Researcher: The target is the putative flavin reductase RutF from Acetobacter: MNQFIDPAALQPQSIPSSQSFRDGMALLPGAVTIVTTDGNAGQYGFTASAVCSVSDSPPTLLVCINKNTSAHDPILKNGVLGVNVLTHAQHPLSNIFSSRSQSQEARFAHAGWSSYATGAPLLQDALVNFDCRIAHVVESGSHSVVFAHILHVNASDTHHPGLIWFRRNYAHTHIPE

The starting minibinder is: MESKEFKKDQYTALVIRLGEREFVVVVFDHNPEEPDPNEDVDAIFIIDDAEEEDVIAFAKSVLASL

This is the structural model for those sequences.
Amino acid sequence: MNQFIDPAALQPQSIPSSQSFRDGMALLPGAVTIVTTDGNAGQYGFTASAVCSVSDSPPTLLVCINKNTSAHDPILKNGVLGVNVLTHAQHPLSNIFSSRSQSQEARFAHAGWSSYATGAPLLQDALVNFDCRIAHVVESGSHSVVFAHILHVNASDTHHPGLIWFRRNYAHTHIPE
Amino acid sequence: MESKEFKKDQYTALVIRLGEREFVVVVFDHNPEEPDPNEDVDAIFIIDDAEEEDVIAFAKSVLASL
């Protein structure tokens, strides 16, 4: 979730403890996604929640990718990625794509996939798919921050609850009906 | 894109310039005891209409709180 902060107003009067900061951030609910790629470097995917909207001009998102994740180098080499926002019913896929014991082939075998413009795998029945081409990569020591232009948005017309990561647990959205 | 890093203990704050007055700040937690790729990004801030030195001061203040 993006926070909009005026840095000129940020003059700390007191600094919260490390524990207080971390406990507070765990209460910030996060959408659960699977980020995917395909191309000359192969088909790869991983479970991600560090995804953020950047701009609508041009339409851009960012994904933070740990360099130790098996999908990191293939995503950068393929130059394309899909961001697949999960429904609550899809939480088993979230576990599969974060499991260190499953090969990439085994991970993808658990669901149906399509593609659109880039060839990146787009999860069937996801809440929404973003089909993206990488525009910029900024490296930190342990992570790459990948900025990607969104070429296509496929939003489900389903009313299924979205999958949320909250209090270090799966949760879901509730839309009264 | 231009960027600067600031580190304290297991944490890194990465300041990325998007434009003249536009920035992203990403805070990473490299907890060596329990690494969790789903939780190693603590925060992402999109900052519009700011001077770089104020954004850097903000990033350092976040690190100081950790």

Modeller: Every structure and every effect on binding here comes from computation, not experiment.

Researcher: Binder Ala43, in strand 4, grazes target Met25. What happens to affinity when A43G is introduced?

Modeller: Predicted affinity rises, and this becomes the working design. Gly43 still only grazes that methionine, but binder Ile44 reaches target Cys64, and binder Asn38 gains contacts with target Ser49 and Trp165. Losing the methyl may let the strand settle better.

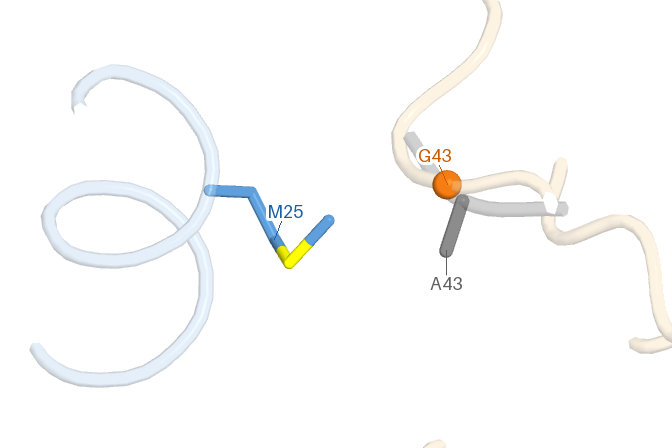
A43G beside target Met25, with the old side chain gray, the new one orange and target residues blue. Throughout, dashed lines are the polar contacts of just the one model drawn; the description keeps to bonds found in a majority of the models.

Researcher: Will the target be bound less tightly after G43K, at that same spot?

Modeller: Yes, less tightly, by prediction. The mutant cannot be placed reliably, so crowding by the long lysine is only a guess. Glycine stays.

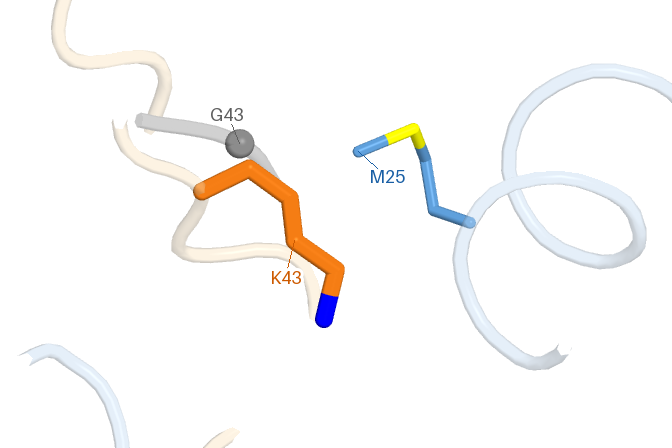
G43K beside target Met25.

Researcher: Binder Phe45, also in strand 4, rests on target Met25. Is F45N affinity-enhancing, affinity-reducing or affinity-neutral?

Modeller: Affinity-reducing, as modelled. Asparagine finds no lasting contact, and is probably too short and polar to cover the methionine.

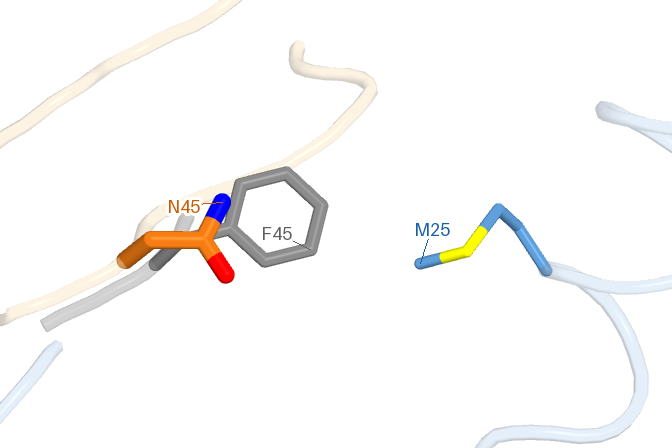
F45N near target Met25.

Researcher: In strand 3, binder Phe28 lies against target Cys64, Ser140 and His143. Does F28V weaken or strengthen the grip?

Modeller: It weakens the predicted grip. Of those partners, valine keeps only His143, suggesting that it fills too little of the space.

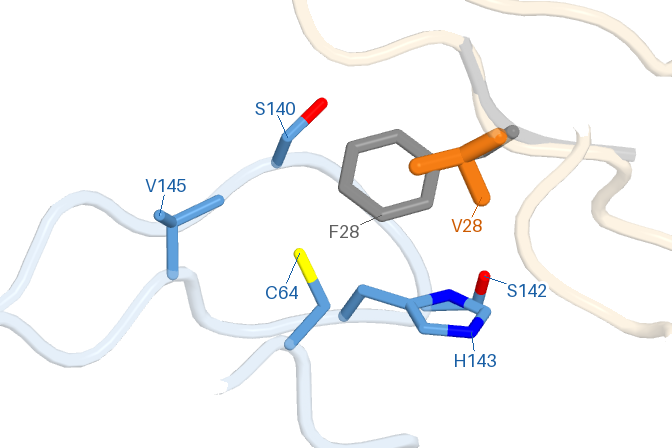
F28V among target Cys64, Ser140 and His143.

Researcher: Binder Ile16, in strand 2, nestles against target Val138, Val145 and Phe147. Is I16Y likely to reinforce the interaction?

Modeller: No, it is predicted to undermine it severely. No reliable arrangement emerges, but a bulky ring with a hydroxyl plausibly fits this nonpolar patch poorly.

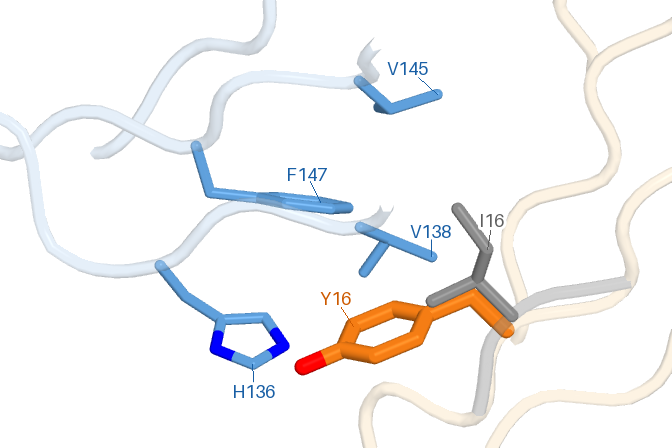
I16Y facing target Val138, Val145 and Phe147.

Researcher: Val62, in the binder's helix, leans on target Phe21. Tighter or looser binding after V62H?

Modeller: Looser, as computed. Histidine still meets the ring, though its polarity may make it a poorer partner. Binder Asn38 also loses its hydrogen bond to target Ser49.

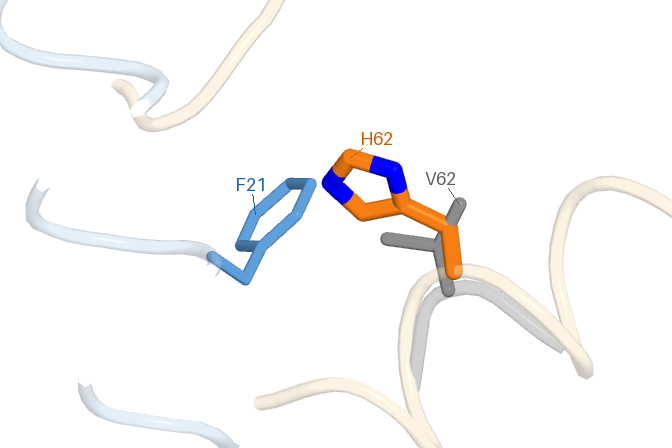
V62H beside target Phe21.

Researcher: Binder loop residue Glu39 hydrogen-bonds to target Trp165 and forms a salt bridge with target Arg168. What happens to affinity with E39G?

Modeller: Predicted affinity falls. Glycine holds neither partner, so the missing carboxylate is a likely cause, perhaps alongside a floppier loop.

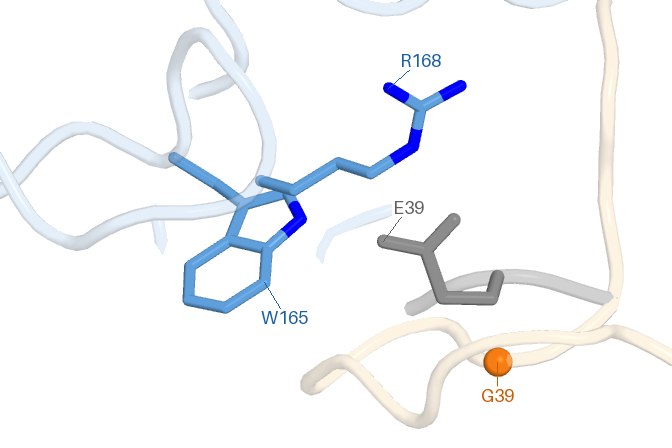
E39G near target Trp165 and Arg168.

Researcher: Binder Glu5, in strand 1, hydrogen-bonds to target Ser140, while binder Leu14, in strand 2, covers target Val138 and Ser140. Will the target be held less tightly after E5Q+L14I?

Modeller: Yes, less tightly in the model. Gln5 bonds to the backbone of target Glu139 instead, and Ile14 only skims the surface, perhaps because it branches closer to the backbone. Either replacement could be responsible.

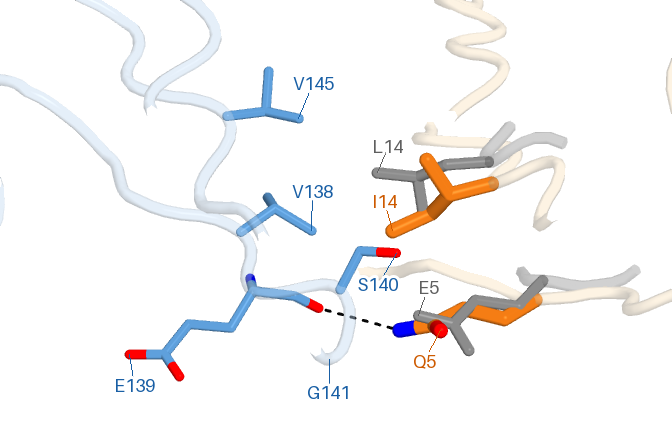
E5Q+L14I along target Val138, Glu139 and Ser140.

Researcher: Binder loop residue Asn38 hydrogen-bonds to target Ser49 and touches target Trp165. How would you categorise N38S?

Modeller: Affinity-enhancing, by prediction, so it joins the working design. Ser38 and neighbouring Pro37 both bond to target Ser49 through their backbones, and the proline meets target Thr47. The gain may come from reseating the loop.

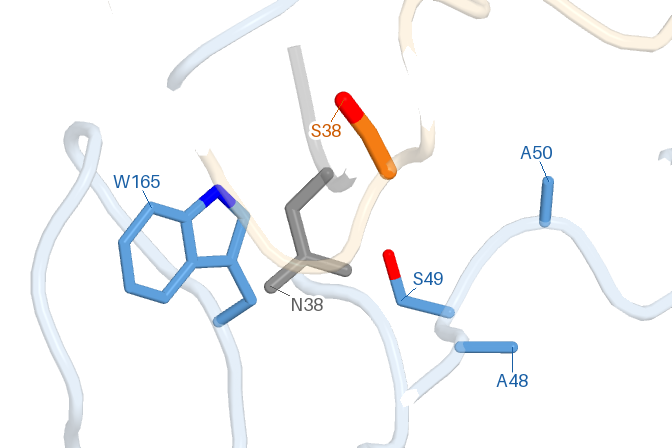
N38S near target Ser49 and Trp165.

Researcher: Binder Phe28 now contacts target Cys64 and His143, and binder Asp42, in strand 4, brushes target Met25. Does F28I+D42L weaken or strengthen the grip?

Modeller: It strengthens the modelled grip, and both are kept. Ile28 retains only the histidine, while Leu42 settles against target Phe21 and Arg22, and binder Asp29 forms a salt bridge with that arginine. New nonpolar contact may outweigh the lost ring, but neither replacement is assessed alone.

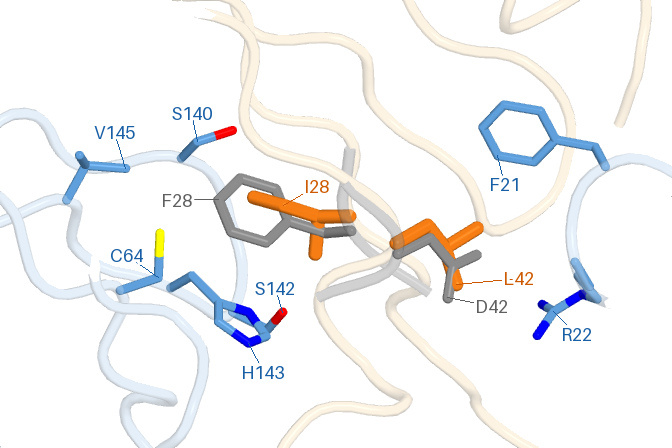
F28I+D42L with target Phe21, Arg22, Cys64 and His143.

Researcher: Binder Ser38 now only skims target Ser49 and Ala50. The binder's terminal Leu66 touches target Phe21 and bonds through its backbone to target Ser18. Is S38G+L66Q likely to reinforce the interaction?

Modeller: No, it is expected to undermine it. Gly38 makes little contact, and Gln66 keeps the phenylalanine but loses the backbone bond. A looser loop or a more polar tail could explain it.

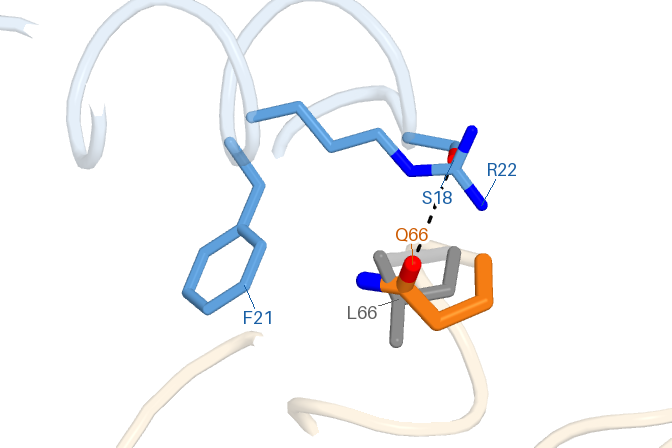
L66Q near target Ser18, Phe21 and Arg22.

Researcher: Binder Glu22, in strand 3, has no regular partner on the target. Tighter or looser after E22R?

Modeller: Tighter, as predicted, and it is carried forward. The new arginine hydrogen-bonds to the backbone of target Val54, presumably offering a carbonyl the donor that glutamate lacks.

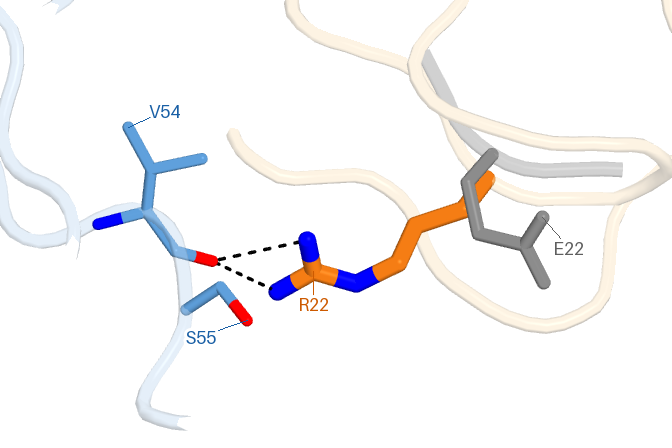
E22R beside target Val54 and Ser55.

Researcher: In this working design, binder Ser38 hydrogen-bonds to target Trp165. What happens to affinity with S38N?

Modeller: Computed affinity rises, so asparagine returns. It bonds to target Ser49 and lies against target Trp165, which also gains a hydrogen bond from binder Glu39. Since the opposite replacement helps earlier, the preference apparently depends on the surrounding design.

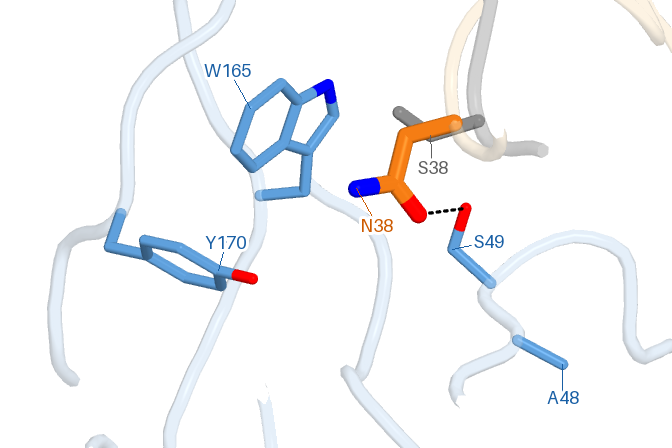
S38N among target Ser49, Trp165 and Tyr170.

Researcher: Binder Glu39 engages target Trp165 and Arg168, and binder Leu66 rests on target Phe21. Will the target be bound less tightly after E39D+L66K?

Modeller: Yes, far less tightly, by prediction. Asp39 keeps the tryptophan bond but seems too short for the salt bridge, and Lys66 scarcely reaches the target. Binder Phe45 also leaves target Phe21 and Met25. The two effects cannot be separated.

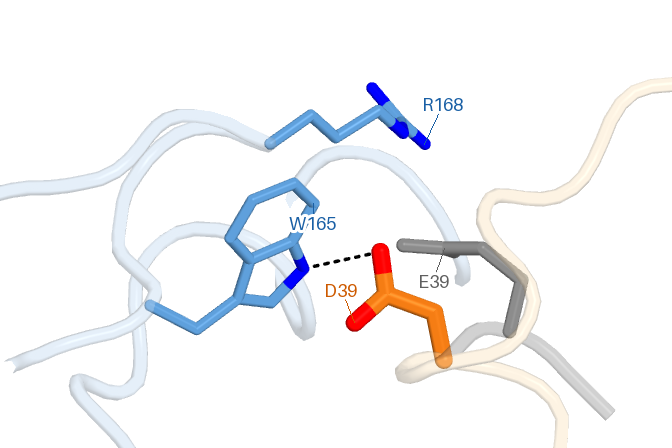
E39D near target Trp165 and Arg168.

Researcher: Binder loop residue Asp40 hydrogen-bonds to target Asn66 and His143, with binder Leu66 still on target Phe21. How would you categorise D40E+L66S?

Modeller: Affinity-reducing, as modelled. Glu40 preserves both bonds, whereas Ser66 loses the phenylalanine. That points tentatively to lost nonpolar contact at the tail, though the longer acid may contribute.

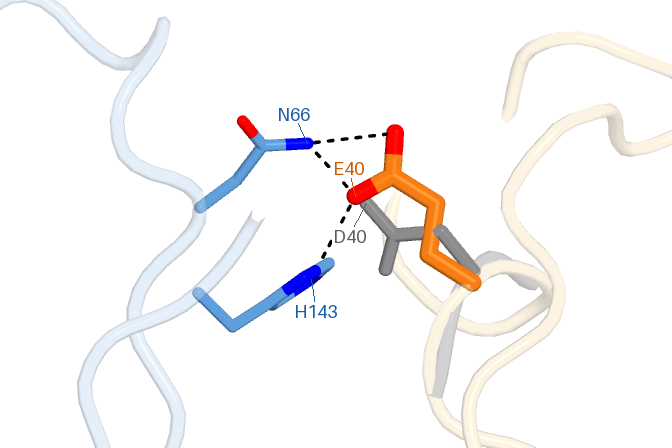
D40E beside target Asn66 and His143.

Researcher: Binder Leu14 covers target Val138 and Ser140, and binder Val62 meets target Phe21. Does L14Q+V62M weaken or strengthen the grip?

Modeller: It greatly weakens the predicted grip. Both positions keep their partners, and Gln14 adds a hydrogen bond to target Ser140 while binder Glu5 loses its own. Binder Phe45 also slips off target Phe21. The newcomers may displace their neighbours, but the contacts hardly explain so large a drop.

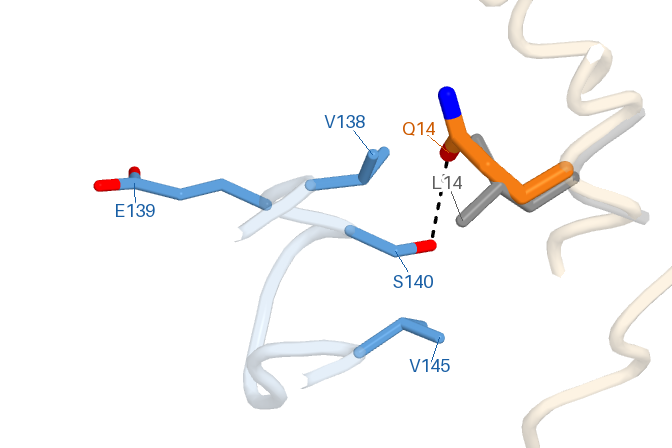
L14Q against target Val138 and Ser140.

Researcher: Binder Asp40 holds target Asn66 and His143. In the binder's helix, Ser65 touches target Pro16 and shares a backbone hydrogen bond with target Ser18. Is D40G+S65Q likely to reinforce the interaction?

Modeller: Yes, reinforcement is predicted, and both enter the working design. Gly40 and Gln65 make only glancing contacts, but binder Pro37 gains target Thr47 and Trp165, plus a backbone bond to target Ser49. Glycine may let the loop reseat, although several hydrogen bonds disappear and neither replacement can be credited alone.

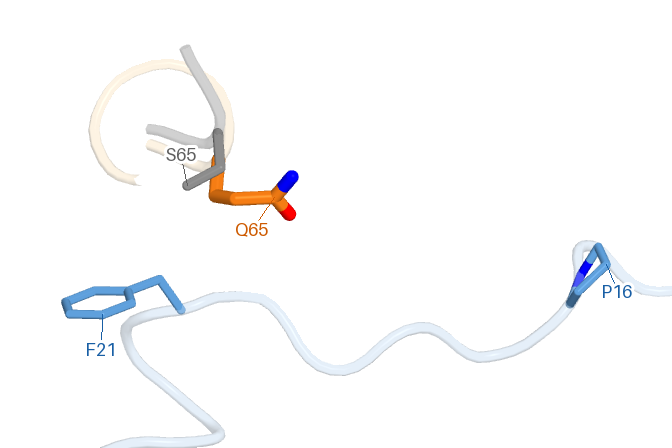
S65Q near target Pro16 and Phe21.

Researcher: Binder Ser3, in strand 1, brushes target Val138. Tighter or looser after S3V?

Modeller: Looser, as computed. Valine sits against target Val138, but binder Met1 and Leu14 lose that residue, and binder Ile16 loses target Val145. The added bulk seems to disturb existing packing.

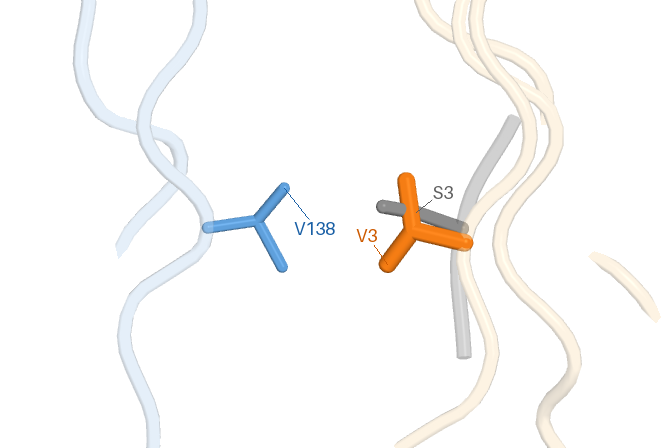
S3V beside target Val138.

Researcher: Which design ranks best overall?

Modeller: The one carrying E22R+F28I+D40G+D42L+A43G+S65Q, predicted to bind far better than the start, with a confidently modelled interface: MESKEFKKDQYTALVIRLGERRFVVVVIDHNPEEPDPNEGVLGIFIIDDAEEEDVIAFAKSVLAQL

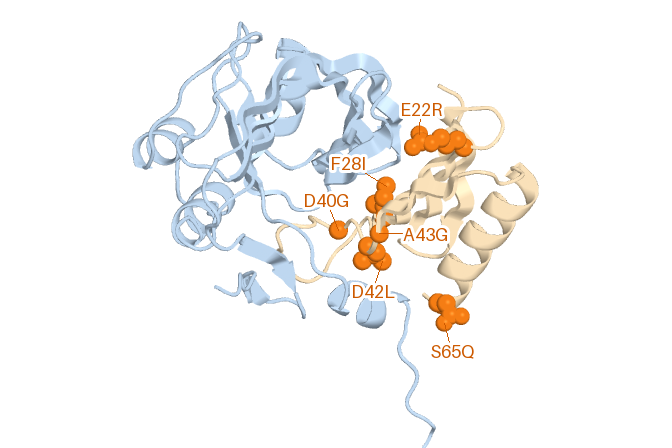
The final complex, with the target pale blue, the binder pale orange and side chains that differ from the start as orange spheres.

Researcher: What does this target want from a binder?

Modeller: The predictions favor nonpolar side chains on three patches. Binder Met1, Leu14 and Ile16 cover the area around target Val138 and Phe147. Binder Val41 and Ile44 meet target Ala50 and Cys64. Binder Leu42, Phe45, Val62 and Leu66 gather around target Phe21.

They also favor glycine at binder position 43, arginine at 22 to reach the target backbone, and glutamate kept at 5 and 39. The binder's loop does best with Pro37 seated by target Ser49, in a design with Asn38, Gly40 and Gln65, though the choice at 38 depends on context.

They disfavor tyrosine at binder position 16, lysine at 43, valine at 3 or 28, and polar replacements facing target Phe21 and Met25. An added contact appears to be worth little when it dislodges its neighbours.